Student: What surface does the nanobody cover on this DUF4942 domain-containing protein from Enterobacteriaceae? Here are the sequences, each numbered sequentially.

Target: EDGIRTMLNLLNDRHKYLSERVYGLFKALSPAHKTNKTNGFSERLIIADCISDFWRDSVSVNYRKEDYIDDLRVMLHFFAHKEFITINRTAEMLSAAYRANDCQTGDWMNVDGNLMRVKMFKNGNVHFEIHPDVAWKLNEVLA

Starting nanobody: EVQLVESGGGLVQAGGSLRLSCVASSITVENGILAWYRQPPGNERDWVATIMLDLTGAADSVKGRFTVSRDNAKNTLYLQMNSLEPEDTATYYCWDYFNNIWGQGTLVTVSS

Modelled complex:
Amino acid sequence: EDGIRTMLNLLNDRHKYLSERVYGLFKALSPAHKTNKTNGFSERLIIADCISDFWRDSVSVNYRKEDYIDDLRVMLHFFAHKEFITINRTAEMLSAAYRANDCQTGDWMNVDGNLMRVKMFKNGNVHFEIHPDVAWKLNEVLA
Amino acid sequence: EVQLVESGGGLVQAGGSLRLSCVASSITVENGILAWYRQPPGNERDWVATIMLDLTGAADSVKGRFTVSRDNAKNTLYLQMNSLEPEDTATYYCWDYFNNIWGQGTLVTVSS
């Protein structure tokens, strides 16, 4: 009984772990967008409703998606450099890219030391471009 | 809730070795991003080494001397510390990135 209750608690646990975070990122992709693949990651990731609000010189990010994107960015750093660093929140990163582009949307911006490119759209969609090797690794975790 | 419990610290002479252990509960070490940090006396915590999947990385100051690994069957993270120097004296903590959970720490003192 205690073993069964322990297993049920683990299955219902709200704790975060790698495979659950990768799957959550996959679910955050817009399945209706023709560039996103339905069976895994590609090097182009499109997240609909990613930006919840545009302000004069900053952006807000959808709270249901930001933590997954933050986790992706941490993983990108570790994949590339085998270093663990503290990163800023995705809203801060996108706001800096927004300001660097004269608060305009529609252009690709290099972010996170060129580990990723982002393109923001007025409708709140964000396109993320990642290295194909990283996409392949994420698909390994997803499978 | 998630718990991380470090052990294996102690007093060792310079040039010696120690292996630290961090036993996890409520999460699996296989399916996480787990790290060792250290806090020298009177200083802030510094990153030491991280493991994710089959990848490991370590800070320049310990690279080649310290190795992070894990034993999935025991749900335990290890830090093998070789060629210890007095500058390695610190409280060593394990850390779960996804849940932002720290262990209580284990003290390592390296005497000259």

Tutor: It covers a largely hydrophobic helical patch, including target L18, M75, F78 and F79, along with loops at H15 to Y17 and K82 to F84. Charged residues such as D71 and K137 border it. All structures and binding effects here are computed predictions, not measurements.

Student: With the starting nanobody as the template, what does T50F do? In CDR2, T50 rests against target F78 and F84.

Tutor: Predicted affinity is far lower, and no reliable pose emerges. Another ring might seem to suit aromatic neighbors, but there is probably too little room.

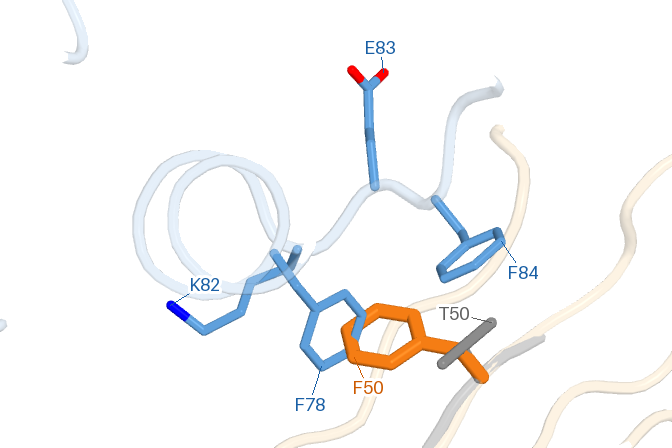
T50F overlaid on the template's pose near target F78 and F84, with the old side chain gray, the new one orange and target residues blue. Each close-up shows one of several predicted models, with close polar atoms joined by dashes; the discussion ignores those that don't recur across predictions.

Student: And N99D in CDR3? N99 lies against target K16 and hydrogen bonds to its backbone.

Tutor: Computed binding goes down sharply. D99 makes no lasting contact, and binder N31 loses hydrogen bonds to the backbone of target L18 and S19. Aspartate lacks asparagine's side-chain hydrogen bond donor, which may matter more than the nearby lysine's charge.

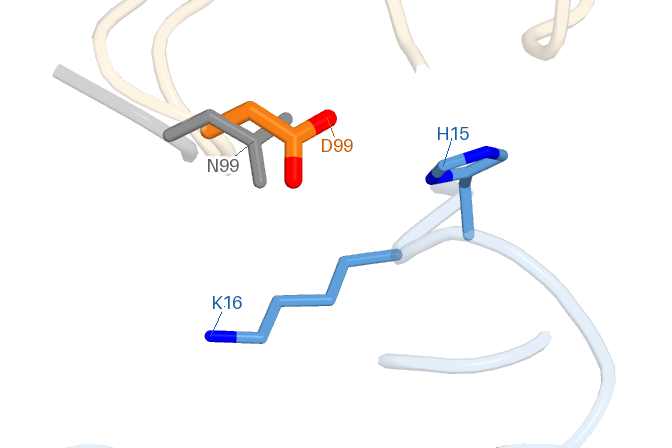
N99D beside target H15 and K16.

Student: What about A58D/W95Y? A58 in CDR2 only grazes target K82, while W95 in CDR3 packs against F84.

Tutor: This mutant is expected to be a much weaker binder, with no dependable placement. Tyrosine may cover F84 less well, but neither substitution is tested alone.

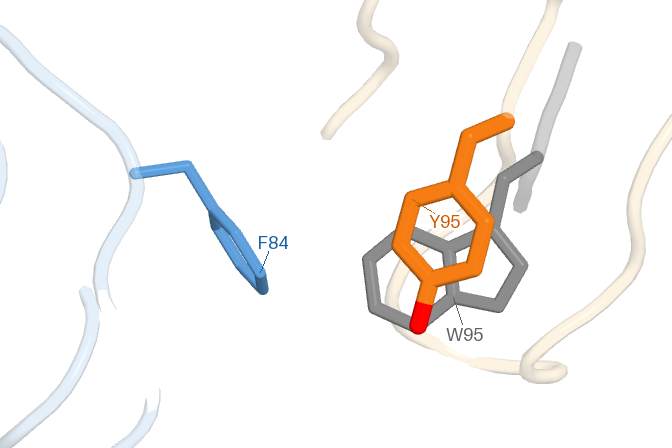
W95Y next to target F84.

Student: F98 in CDR3 nestles among target K16, Y17, L18, R21 and D71. How does F98L fare?

Tutor: Predicted affinity is much lower, and the pose becomes uncertain. Leucine stays hydrophobic, so the site seems to need the broad, flat shape of the ring.

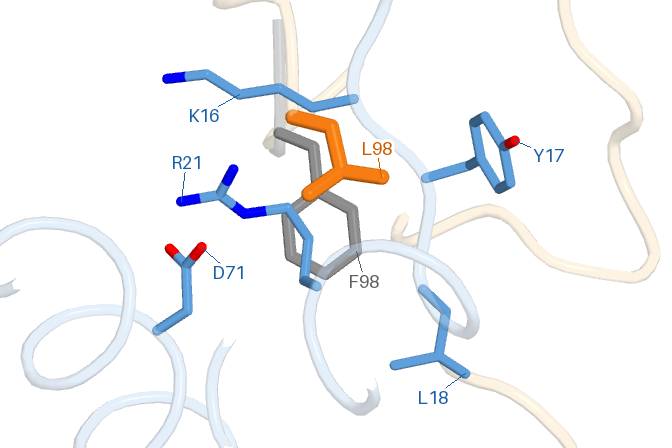
F98L on the template's pose, among target K16, Y17, L18, R21 and D71.

Student: In CDR1, N31 touches target Y17 and hydrogen bonds with L18 and S19. What happens with N31F?

Tutor: Computed binding drops steeply, leaving no convincing complex. A phenyl ring cannot make the amide's hydrogen bonds, a likely cost at this polar spot.

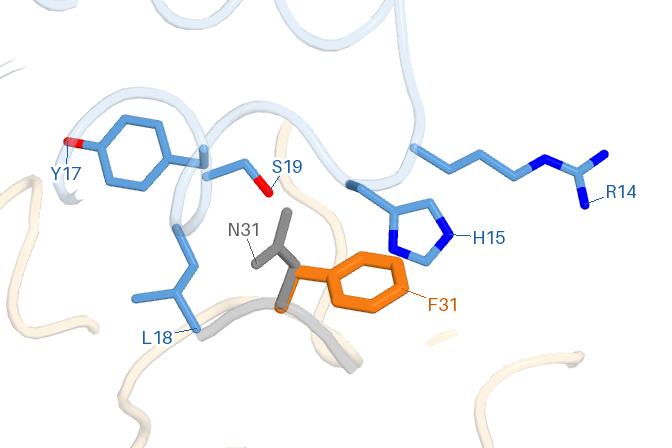
N31F near target Y17, L18 and S19.

Student: D54 in CDR2 forms a salt bridge with target K137. What about D54Y?

Tutor: Expect a far weaker binder, without a trustworthy pose. Tyrosine removes the charge and adds bulk, and either could be responsible.

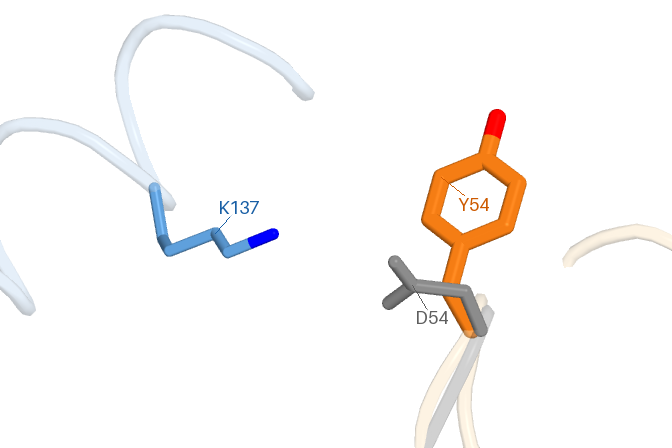
D54Y beside target K137, overlaid on the template's pose.

Student: How about T50Y/M52L in CDR2? T50 meets target F78 and F84, and M52 lies on M75, F78 and F79.

Tutor: Predicted affinity is again much lower, and the nanobody finds no settled position. The resemblance to T50F points toward crowding at 50, though this pair cannot reveal leucine's own effect.

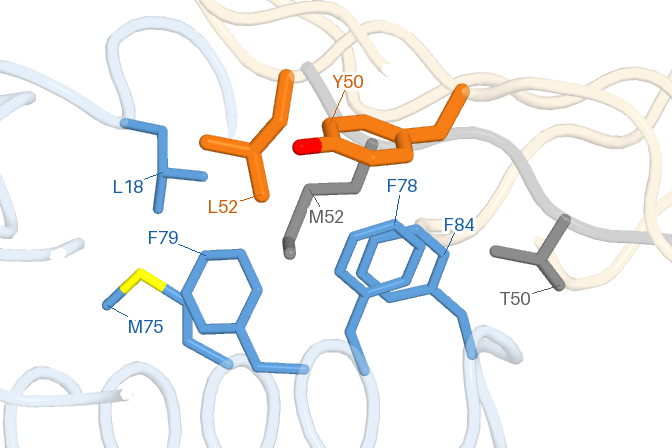
T50Y/M52L with target L18, M75, F78, F79 and F84.

Student: What does N31Q do, given N31's contact with target Y17 and its hydrogen bonds to L18 and S19?

Tutor: Computed binding goes up, and this mutant becomes the template. Q31 keeps the Y17 packing, the backbone-to-backbone bond with L18 and the bonds to S19, but loses the other hydrogen bond to L18's backbone. Retaining an amide plausibly explains why it is tolerated where phenylalanine is not. The contacts don't explain the gain.

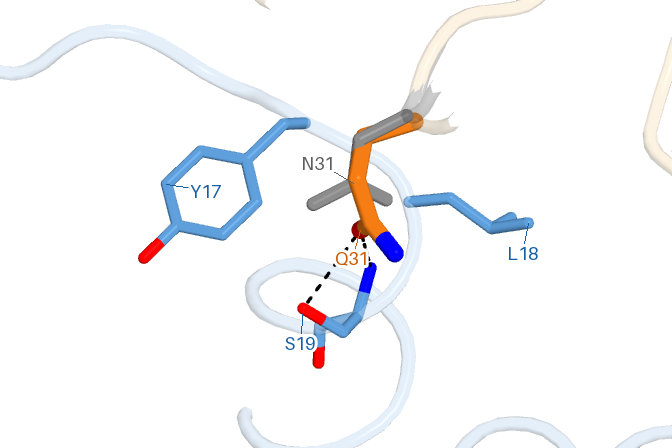
N31Q alongside target Y17, L18 and S19.

Student: And D54E/Y97T? D54 pairs with target K137, while Y97 in CDR3 hydrogen bonds to D71 and packs against D71, V74 and F84.

Tutor: Against the new template, predicted affinity is far lower, with no credible pose. Glutamate preserves the charge, whereas threonine gives up the ring and its reach. That makes Y97T the likelier cause, but the effects are not separated.

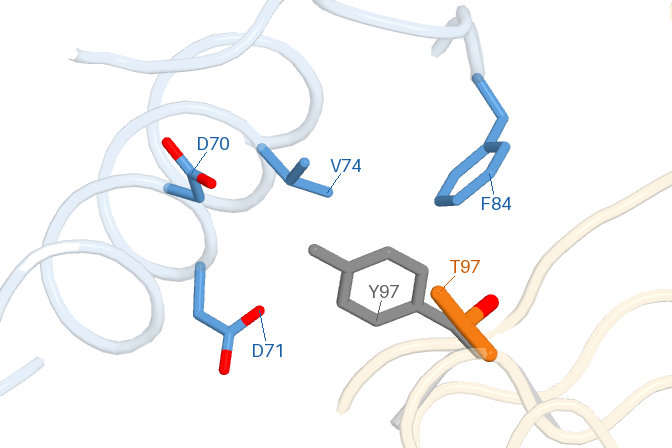
Y97T on the template's pose, near target D71, V74 and F84.

Student: What comes of T50F/D54Q, changing the residues against target F78 and F84 and against K137?

Tutor: It is expected to be a much weaker binder and cannot be placed with confidence. T50F alone was similarly damaging in the starting design, so we learn little about glutamine at 54.

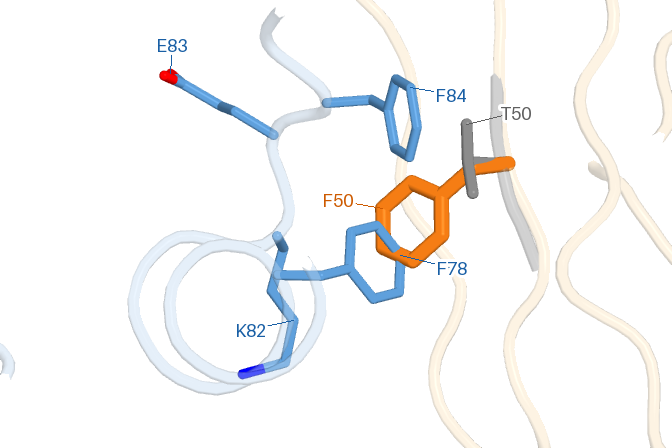
T50F overlaid on the template's pose beside target F78 and F84.

Student: What about Y97A, at the tyrosine contacting target D71, V74 and F84?

Tutor: Computed binding goes down heavily, and no clear pose remains. This isolates position 97. Tyrosine probably suits it by offering a ring to the hydrophobic residues and a hydroxyl to the aspartate.

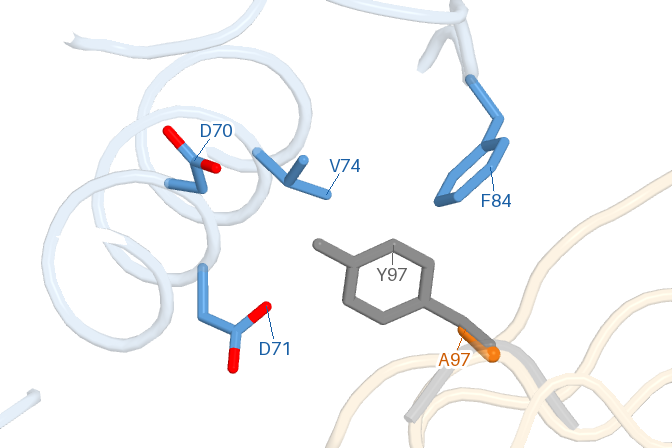
Y97A on the template's pose, facing target D71, V74 and F84.

Student: And F98D, where the ring touches target K16, Y17, L18, R21 and D71?

Tutor: Predicted affinity falls a long way, with the arrangement left unresolved. Despite the basic neighbors, aspartate presumably cannot replace the ring's packing, and D71 may repel it.

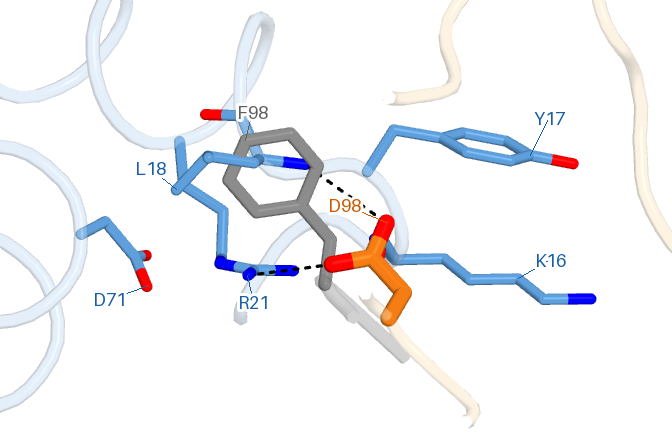
F98D amid target K16, Y17, L18, R21 and D71.

Student: How does F98Y/N99F do? F98 occupies that same site, and N99 hydrogen bonds to target K16's backbone.

Tutor: The expectation is a far weaker binder, lacking a reliable pose. The added hydroxyl might not fit at 98, or losing the amide at 99 might be enough.

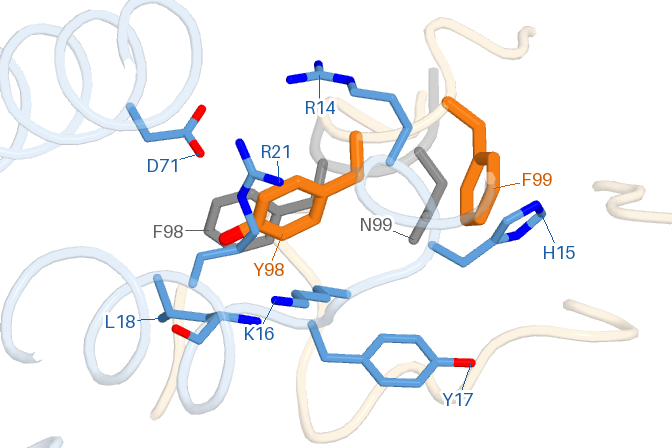
F98Y/N99F near target H15, K16, Y17, L18, R21 and D71.

Student: What about M52L/L55E in CDR2? M52 contacts target M75, F78 and F79, and L55 contacts F78, F79 and K82.

Tutor: Predicted affinity is higher, so both substitutions join Q31 in the template. L52 keeps methionine's partners and also reaches L18. E55 gives up F78 but still touches F79 and K82, and forms salt bridges with K82 and K137, while binder D54 loses its bridge to K137.

An acid plausibly suits this lysine-bearing rim, and leucine may fill the hydrophobic patch better, though neither can take sole credit. Leucine is evidently acceptable here, which adds to the suspicion that tyrosine caused the drop with T50Y/M52L.

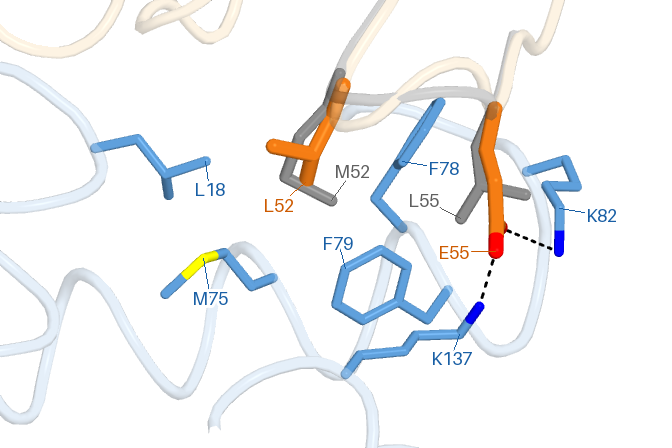
M52L/L55E with target L18, M75, F78, F79, K82 and K137.

Student: And A58V/N99R? A58 just brushes target K82, and N99 now touches H15 and K16, still bonding to K16's backbone.

Tutor: Computed binding goes down by a wide margin. V58 remains marginal. R99 gains a salt bridge and a backbone hydrogen bond with target D13 and packs against K16 and Y17, but the K16 backbone bond disappears, as does binder V2's contact with H15. The new bridge may not repay that disturbance, although valine's share is unknown.

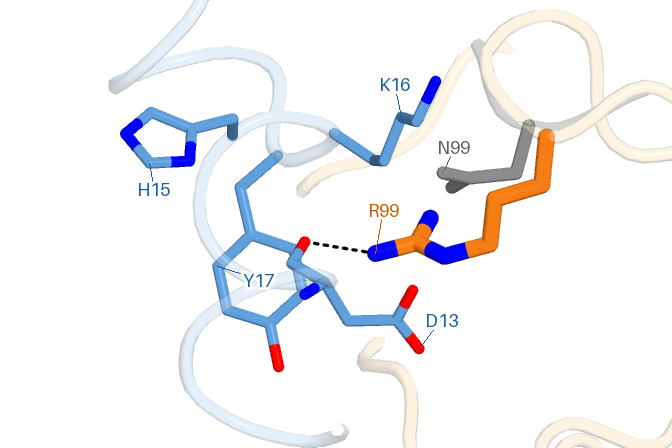
N99R near target D13, H15, K16 and Y17.

Student: Which design comes out best overall?

Tutor: N31Q/M52L/L55E, whose interface is confidently modelled and whose predicted affinity is far higher than the starting nanobody's.

Final nanobody: EVQLVESGGGLVQAGGSLRLSCVASSITVEQGILAWYRQPPGNERDWVATILLDETGAADSVKGRFTVSRDNAKNTLYLQMNSLEPEDTATYYCWDYFNNIWGQGTLVTVSS

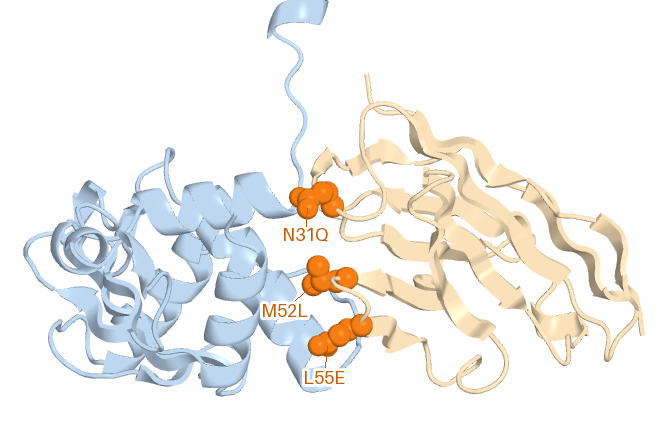
The final complex, with the target pale blue, the binder pale orange and side chains differing from the start as orange spheres.

Student: So what does this target want from a binder?

Tutor: The predictions favor hydrophobic coverage with well-placed polar edges. Keep binder F98 against the target's K16 to R21 stretch, Y97 between D71 and F84, and a small T50 beside F78. L52 and L53 cover the hydrophobic patch, while I33, W47 and W95 surround target F84, although these are not tested individually.

At the edges, they favor an amide at 31, preferably glutamine, asparagine at 99, and glutamate at 55 facing the lysines, alongside L52. D54 is best kept, even though its salt bridge is gone. Avoid aromatic rings at 31, 50 and 54, smaller side chains at 97 and 98, and charges introduced at 98 or 99 merely because an opposite charge lies nearby.